How does an antibody grip a surface crowded with carboxylates, which give up their water reluctantly and leave only scattered nonpolar patches between them? That is the problem posed by this site on a DUF7344 domain-containing protein from Halogeometricum. All structures and binding effects here are computed, not measured.

The target sequence: MDSYDPATLSKDEAYEFASNERRRSLIRTLIADGAQPLSRVVDEVVPDAYEESFEDSCVDARRNVRIALGHTDIPRLDAGGVVDYDYADEVVAPDDRIEELEPLV

The starting antibody Fv: VH: QVQLVQSGAEVKKPGSSVKVSCKASGYTSGFKRINWVRQAPGQGLEWMGRINTDLGIIDYNGKFKGRVTITADKSTSTAYMELSSLRSEDTAVYYCARFRWSTGDRDYWGQGTLVTVSS VL: DIVMTQTPLSLPVTPGEPASISCRSSKSLLHSNGITLLYWYLQKPGQSPQLLIYQVSNRASGVPDRFSGSGSGTDFTLKISRVEAEDVGVYYCAQGLEVPYTFGGGTKVEIK

The predicted pose of the binder on its target:
């Protein structure tokens, strides 16, 4: 019933999805590497977001990134057809619309 | 929108096999994870297994002791569930479904395929 | 395997009355990311199941606000504030935390 076009995101959707570095890093990782465990995505995102702050004493940063990805970013991107997340195996995969975001990330 | 369209009803003899198809029509987004659920007459829902077509990962409900084989053909967006060594207790409606449990939309079920096992 | 226990098994109701269905899981359904993976489905007569409530308390698209879900951990409730004739069918809870995914035994809601 919706006017969803899986080949095309609206401009508002695209900007919202690519609006922060955490989401951009997630999207870049999935485009480059395909489906992978959320823990691997967190490992890729943390260096992009926090590498300049200081060394691995930032265990809280990893936890905060995992929580933000799991509670906010992944549900939003999943609903938008950008990613597909499985809670049982904790794997996040690219979905049909992810390639439309490549120029923004 | 994704639709999941299943093959038609089948009548089978005990000891034989059945292969039910589930075609995702529309766009391929609904084909990423396909689950199989059955429902015997007057009974509840029983999950049989699923396939993740991106990673080639297949999970089976161990209660079927290897009688279930789930496959997919990406080129036709079609998943298959084969149940072997059929018994009368396998008489049921078999559903394919795509669960999207991170949101409240895009959860899709096929129309069901009645498989009747009779001697 | 996570066992899902529903009560009651049968729930005759008068139109306009409230209804309440209980679901208990053998293990907490709280995922490590803080989300509780409990779902409610409605199977109307002759139809495939359809998602009603996701993640305990969120209504699926198009579901009337007379449906509400609540609970945490292992104990969950679906409430219908005023049952209508179109609400008849079998309600199932389901867990999405781990495979094998499991369903409750169902609650048949019927008029009278």
């Amino acid at each position: 019933m919706d006017s969803y076009d899986p080949a095309t995101l609206s401009k508002d959707e695209a900007y919202e999805f690519a609006s922060n570095e955490r989401r951009r890093s997630l999207i870049r990782t999935l485009i480059a590497d395909g489906a992978q465990p959320l823990s691997r995505v967190v490992d890729e995102v943390v260096p992009d977001a926090y590498e300049e702050s200081f060394e691995d004493s930032c265990v809280d940063a990893r936890r905060n990134v995992r929580i933000a990805l799991g509670h906010t970013d992944i549900p939003r991107l999943d609903a938008g057809g950008v990613v597909d997340y499985d809670y049982a195996d904790e794997v996040v995969a690219p979905d049909d619309r992810i390639e439309e975001l490549e120029p923004l990330v | 929108q994704v639709q999941l369209v299943q093959s038609g009803a089948e009548v089978k003899k005990p000891g034989s096999s059945v292969k039910v198809s589930c075609k995702a029509s529309g766009y391929t987004s609904g084909f990423k994870r396909i689950n199989w659920v059955r429902q015997a007459p007057g009974q509840g829902l029983e999950w049989m297994g699923r396939i993740n077509t991106d990673l080639g990962i297949i999970d089976y409900n161990g209660k079927f002791k290897g009688r279930v084989t789930i496959t997919a053909d990406k080129s036709t967006s079609t998943a298959y569930m084969e149940l072997s060594s059929l018994r009368s207790e396998d008489t049921a409606v078999y559903y394919c479904a795509r669960f999207r449990w991170s949101t409240g939309d895009r959860d899709y079920w096929g129309q069901g395929t009645l498989v009747t096992v009779s001697s | 395997d996570i066992v899902m226990t529903q009560t009651p098994l049968s729930l005759p109701v008068t139109p306009g009355e409230p209804a309440s269905i209980s679901c208990r899981s053998s293990k907490s359904l709280l995922h490590s990311n803080g989300i509780t993976l409990l779902y409610w489905y409605l199977q109307k007569p002759g139809q495939s199941p359809q998602l009603l409530i996701y993640q305990v308390s969120n209504r699926a698209s198009g579901v009337p606000d007379r449906f509400s879900g609540s609970g945490s951990g292992t104990d969950f409730t679906l409430k219908i504030s005023r049952v209508e004739a179109e609400d008849v069918g079998v309600y199932y809870c389901a867990q999405g935390l781990e495979v094998p995914y499991t369903f409750g035994g169902g609650t048949k809601v019927e008029i009278k």

Numbering is sequential along each chain. Antibody residues are marked heavy or light, and all others are the target's. Each mutant is compared with the parent sequence, the best design so far.

At the outset, heavy Arg33, Arg50, Arg98 and Arg100 form salt bridges across the target's Asp78, Asp84, Asp86, Asp89 and Asp95, while light CDR1 gathers around His71 and Tyr87.

Does combining heavy p.Tyr27Met, heavy p.Ser102His and light p.Tyr101Met leave binding intact? No, predicted binding suffers badly. In the parent, heavy Tyr27 grazes Asp5 and Asp96, heavy Ser102 hydrogen-bonds to Asp78 beside Tyr87, and light Tyr101 rests against Ala88. Histidine may be too bulky for the serine's place, but the mutant cannot be positioned reliably, and no single edit can be blamed.

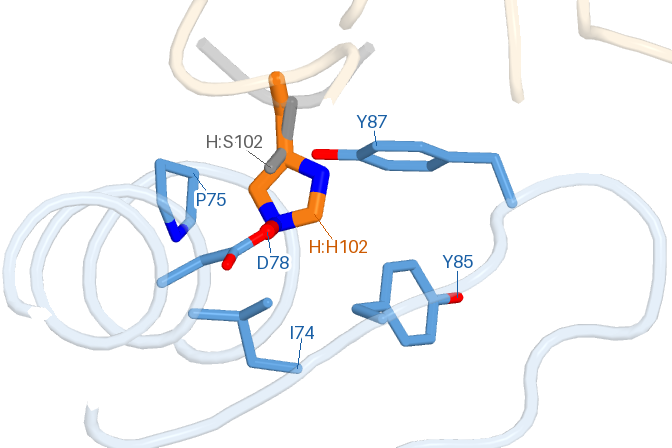
Heavy p.Ser102His near Asp78 and Tyr87, with the old side chain gray, the new one orange and target residues blue. Dashes in these pictures mark polar contacts in a single prediction; the description keeps to bonds found in a majority of the models.

True or false: heavy p.Phe31Met would outperform the parent sequence. True, it is predicted to bind better, and it is carried forward. Neither side chain holds a lasting contact with the target, but nearby in CDR1, heavy Ser29 gains hydrogen bonds to Asp95 and Asp96. Perhaps flexible methionine lets the loop settle closer.

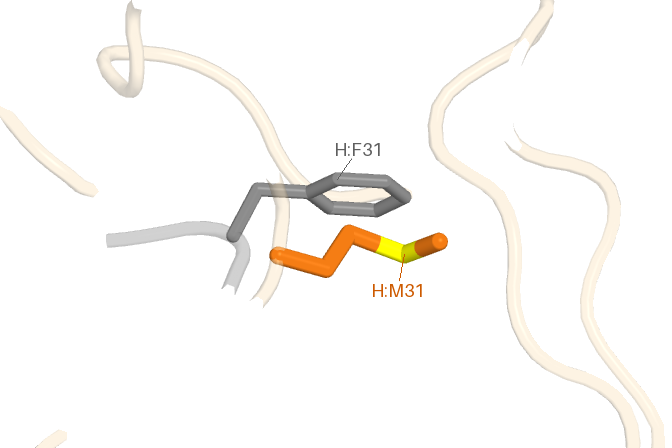
Heavy p.Phe31Met, with no target residue near enough to draw.

Is a mutant with heavy p.Ser29Asp, light p.Gly34Tyr and light p.Ile35Arg worse at binding? No, it is modelled as equivalent, so the parent stays. Light Tyr34 reaches Arg63 and Ile67, and light Arg35 hydrogen-bonds to the His71 backbone. Heavy Asp29, however, trades serine's hydrogen bonds for a negative charge beside Asp96. Gains and losses may cancel.

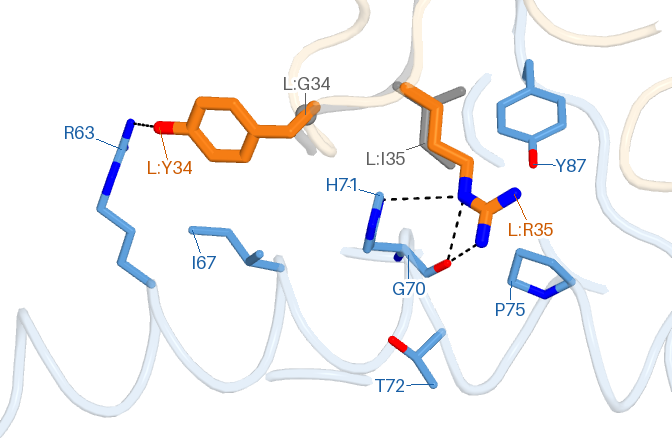
Light p.Ile35Arg and p.Gly34Tyr near Arg63, Ile67 and His71.

Does light p.Ser61Leu leave binding intact? Yes, predicted binding is essentially untouched, and the edit is dropped. This CDR2 serine only brushes Met1, and leucine finds no steady partner.

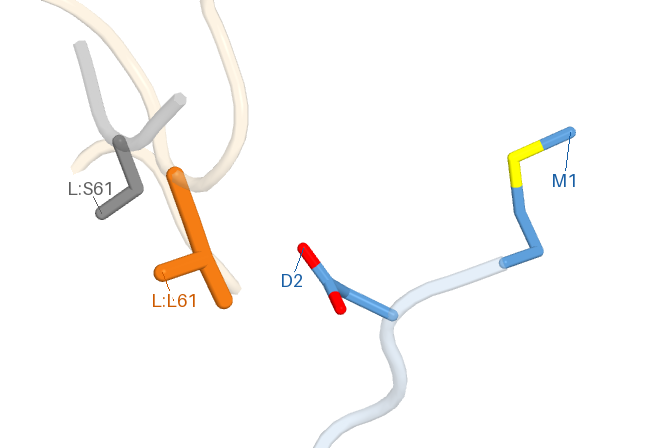
Light p.Ser61Leu beside Met1 and Asp2.

True or false: heavy p.Lys32Asp, heavy p.Arg106Phe and light p.Leu30Val together would beat the parent sequence. False, they are predicted to fall far short, with no dependable placement on the target. In the parent, heavy Lys32 lies against Asp84 and Asp95, heavy Arg106 pairs with Asp95, and light Leu30 has no steady contact. Removing positive charges and adding a carboxylate among these acids plausibly does the damage.

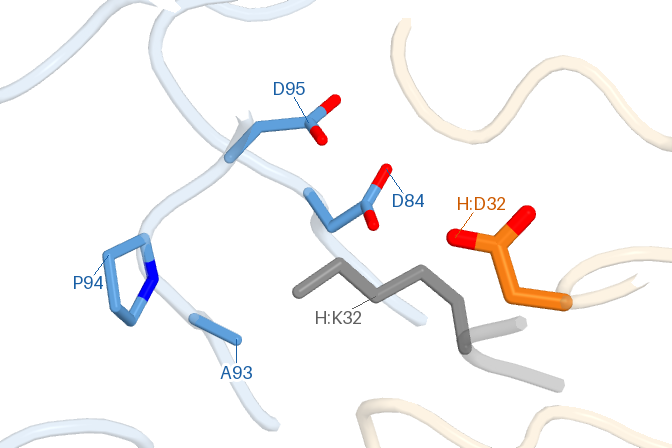
Heavy p.Lys32Asp near Asp84, Pro94 and Asp95.

Is heavy p.Ile57Thr worse at binding? No, the prediction is a tie, and the parent stands. Neither residue at this CDR2 position engages the target, so the added polarity seems to matter little.

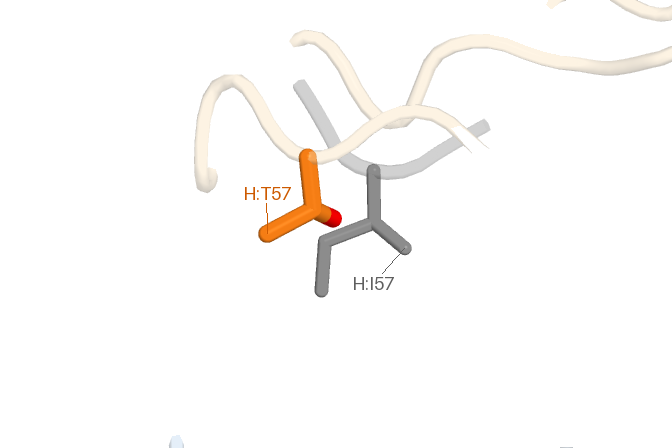
Heavy p.Ile57Thr, with no target residue within drawing range.

Does binding survive light p.Ile35Tyr? Yes, it is expected to stay about level, and the edit is not kept. Isoleucine leans on His71 and Tyr87, whereas tyrosine lies against His71 and Pro75 and hydrogen-bonds to the His71 backbone. Elsewhere, light Gln55 gains a bond to Tyr87 and heavy Leu55 leaves Ala35, apparently an even exchange.

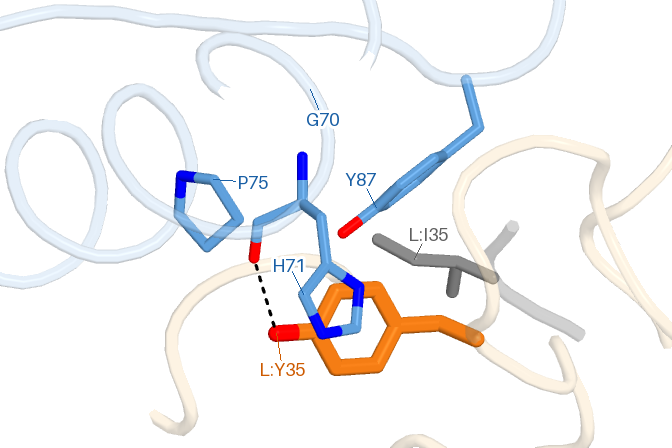
Light p.Ile35Tyr among His71, Pro75 and Tyr87.

True or false: light p.Ile35Arg alone would outperform the parent sequence. False, the two are predicted to tie, so isoleucine remains. Arginine keeps His71 and Tyr87, adding Pro75 and a bond to the His71 backbone. The position seems to accept quite different side chains that can cover His71.

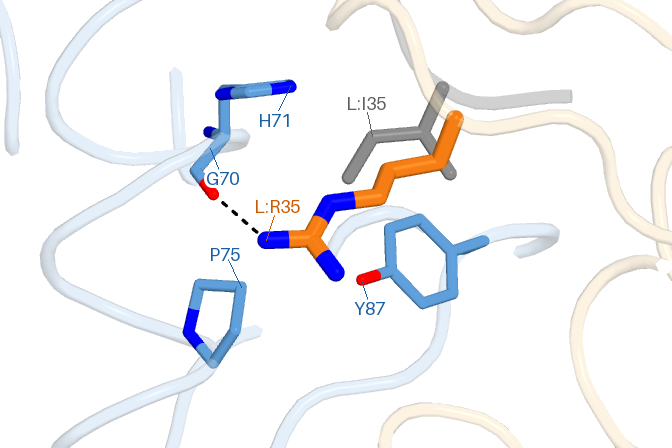
Light p.Ile35Arg among His71, Pro75 and Tyr87.

Is heavy p.Ser29Phe worse at binding? No, it is computed to be equivalent, leaving the parent in place. Serine's hydrogen bonds to Asp95 and Asp96 vanish, but the ring lies against the same residues. Packing may compensate for bonds that already compete with water.

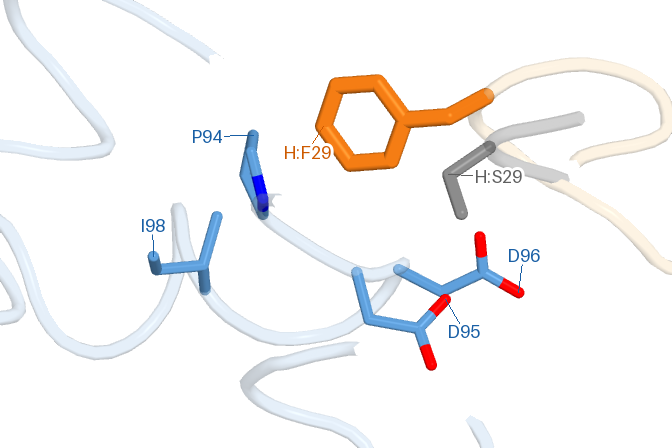
Heavy p.Ser29Phe beside Asp95 and Asp96.

Do heavy p.Gly30Arg, heavy p.Leu55Glu and light p.Asn33Leu leave binding intact? Yes, and they improve it in the prediction, so all three join the parent sequence. Light Leu33 keeps asparagine's contacts with Gly70, His71 and Tyr87 and extends to Leu38, Arg66 and Tyr85, a patch offering considerable nonpolar surface. Heavy Arg30 only skims Asp95 and Asp96, though its charge complements theirs, and heavy Glu55 touches Ala35 and Val91 as leucine does. The broader packing of light Leu33 is an attractive explanation, but its share is not isolated.

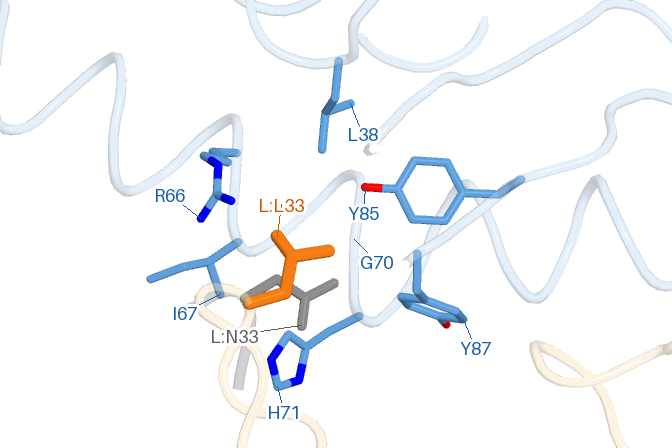
Light p.Asn33Leu near Leu38, Arg66, Gly70, Tyr85 and Tyr87.

True or false: heavy p.Arg50His would outperform the parent sequence. False, its predicted binding is far worse. This CDR2 arginine forms salt bridges with Asp86 and Asp89, which the shorter, mostly neutral histidine scarcely reaches. Heavy Arg33 also loses its bond to the Val91 backbone. Because the edit comes alone, it argues strongly for a long, positive side chain here.

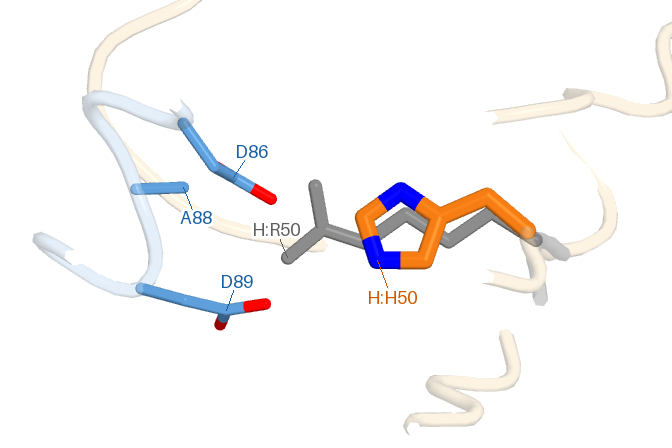
Heavy p.Arg50His facing Asp86 and Asp89.

Is a mutant with heavy p.Glu55Leu, light p.Ser32Arg and light p.Leu37Glu worse at binding? Yes, it is predicted to be much worse, and no trustworthy complex emerges. Heavy Leu55 is tolerated in earlier parents, so suspicion falls on the light chain. There, arginine replaces a serine bonded to Arg66 and Glu90, risking repulsion from Arg66, while glutamate puts a charge where leucine meets Tyr87.

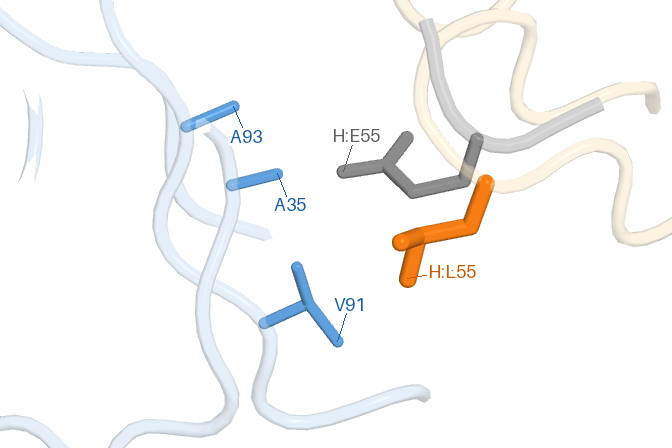
Heavy p.Glu55Leu near Ala35, Val91 and Ala93.

Does light p.His31Asp leave binding intact? Yes, modelled binding hardly moves, and the parent is retained. Histidine hydrogen-bonds to Glu90 and the Tyr87 backbone, whereas aspartate merely grazes Tyr87, and light Leu33 and Ile35 lose that ring too. Heavy Arg106 gains a bond to the Asp78 backbone, but the contacts do not readily explain the tie.

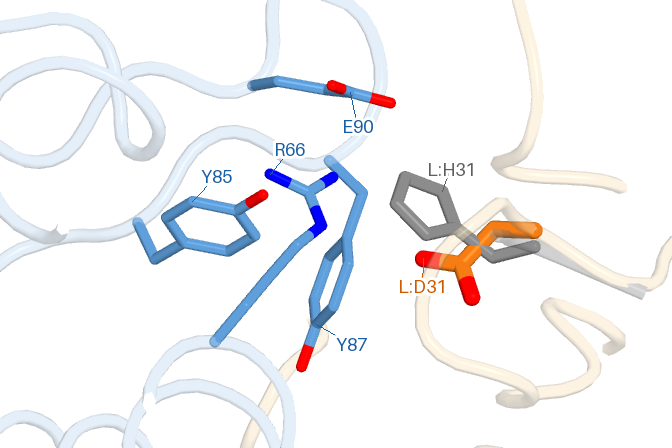
Light p.His31Asp near Tyr87 and Glu90.

True or false: heavy p.Lys32Ser would beat the parent sequence. False, they are expected to bind alike, and the edit is set aside. Serine gives up lysine's bond to the Pro94 backbone and just brushes Asp84, while heavy Ser29 loses a bond to Asp96. The lysine's charge therefore appears dispensable.

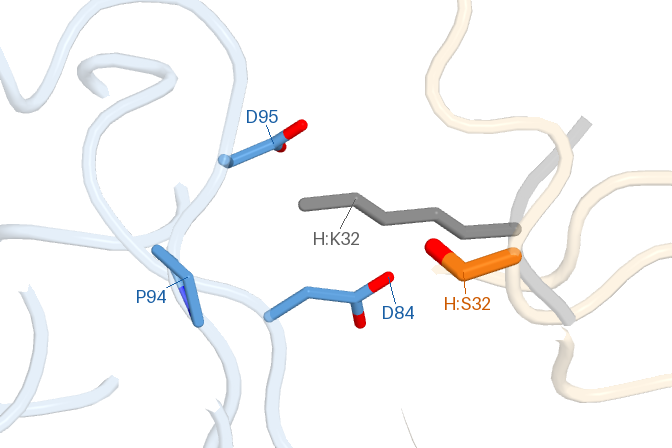
Heavy p.Lys32Ser near Asp84, Pro94 and Asp95.

Is the combination of heavy p.Arg100Ile, light p.His31Tyr and light p.Ser32Asp worse at binding? Yes, by a wide predicted margin. Heavy Ile100 cannot replace arginine's salt bridge to Asp78, and the antibody shifts on the target. Light Tyr31 now meets Glu21, Pro47 and Tyr50, and light Asp32 pairs with Arg22. Losing a charged anchor may favor the move, though the light edits could contribute.

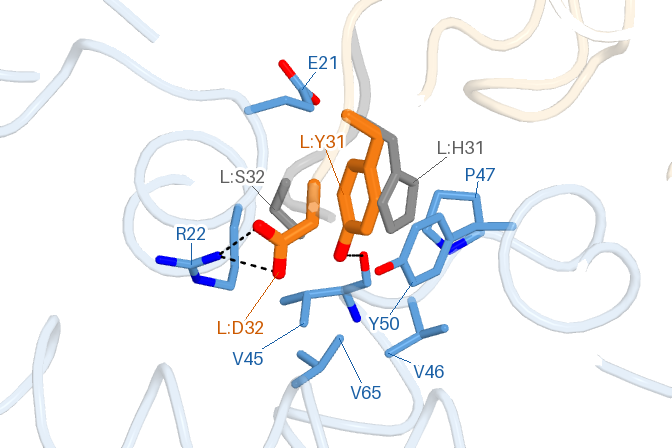
Light p.His31Tyr and p.Ser32Asp near Glu21, Arg22, Pro47 and Tyr50, with the parent overlaid on the mutant's pose.

Do heavy p.Lys32Gly, heavy p.Asn52Glu and heavy p.Asp107Asn leave binding intact? Yes, and predicted binding improves, so they are kept. Heavy Gly32 gives up the Pro94 bond, heavy Glu52 only skims Ala35 and Ala93, and heavy position 107 still has no steady contact. Nearby, however, heavy Arg33 gains a salt bridge to Asp89 and heavy Asp54 bonds to the Ala35 backbone, although hydrogen bonds from heavy Ser102 to Asp78 and light Leu33 to His71 lapse. The benefit may come from loop adjustment and cannot be assigned to one edit.

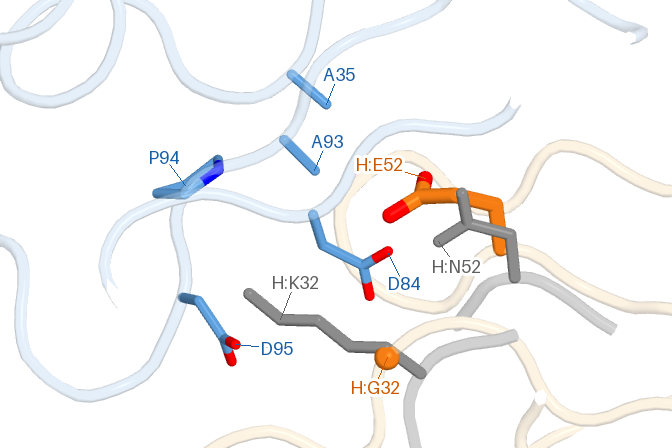
Heavy p.Lys32Gly and p.Asn52Glu near Ala35, Asp84 and Ala93.

This mutant is the best overall, carrying heavy p.Gly30Arg, p.Phe31Met, p.Lys32Gly, p.Asn52Glu, p.Leu55Glu and p.Asp107Asn, plus light p.Asn33Leu. It is predicted to bind far better than the starting antibody, with moderate confidence in the modelled interface.

Its sequence: VH: QVQLVQSGAEVKKPGSSVKVSCKASGYTSRMGRINWVRQAPGQGLEWMGRIETDEGIIDYNGKFKGRVTITADKSTSTAYMELSSLRSEDTAVYYCARFRWSTGDRNYWGQGTLVTVSS VL: DIVMTQTPLSLPVTPGEPASISCRSSKSLLHSLGITLLYWYLQKPGQSPQLLIYQVSNRASGVPDRFSGSGSGTDFTLKISRVEAEDVGVYYCAQGLEVPYTFGGGTKVEIK

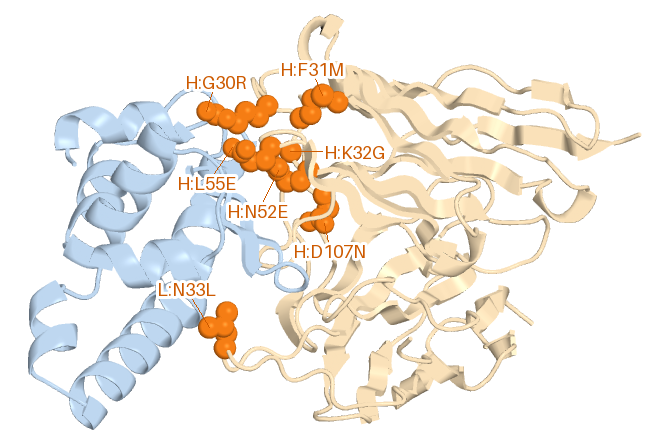
The whole final complex, with the target pale blue, the antibody pale orange and side chains that differ from the start as orange spheres.

So what does this target want? The predictions favor long, positive side chains facing its aspartates: heavy Arg33 and Arg50 toward the target's Asp84, Asp86 and Asp89, and heavy Arg98 and Arg100 toward its Asp78, Asp84 and Asp95. Of these, only heavy Arg50 is tested alone. At the edge, heavy Arg30 reaches Glu99 in the final model. Around Tyr87, the favored design offers nonpolar surface from heavy Trp101 and light Leu33 and Leu37, with a sizeable side chain at light 35 covering His71. Methionine is preferred to phenylalanine at heavy 31, and heavy 32 can be small.

The predictions argue against replacing the anchoring arginines and, less certainly because those edits come in groups, against acids at heavy 32 or light 37, a charge at light 32, and bulk at heavy 102.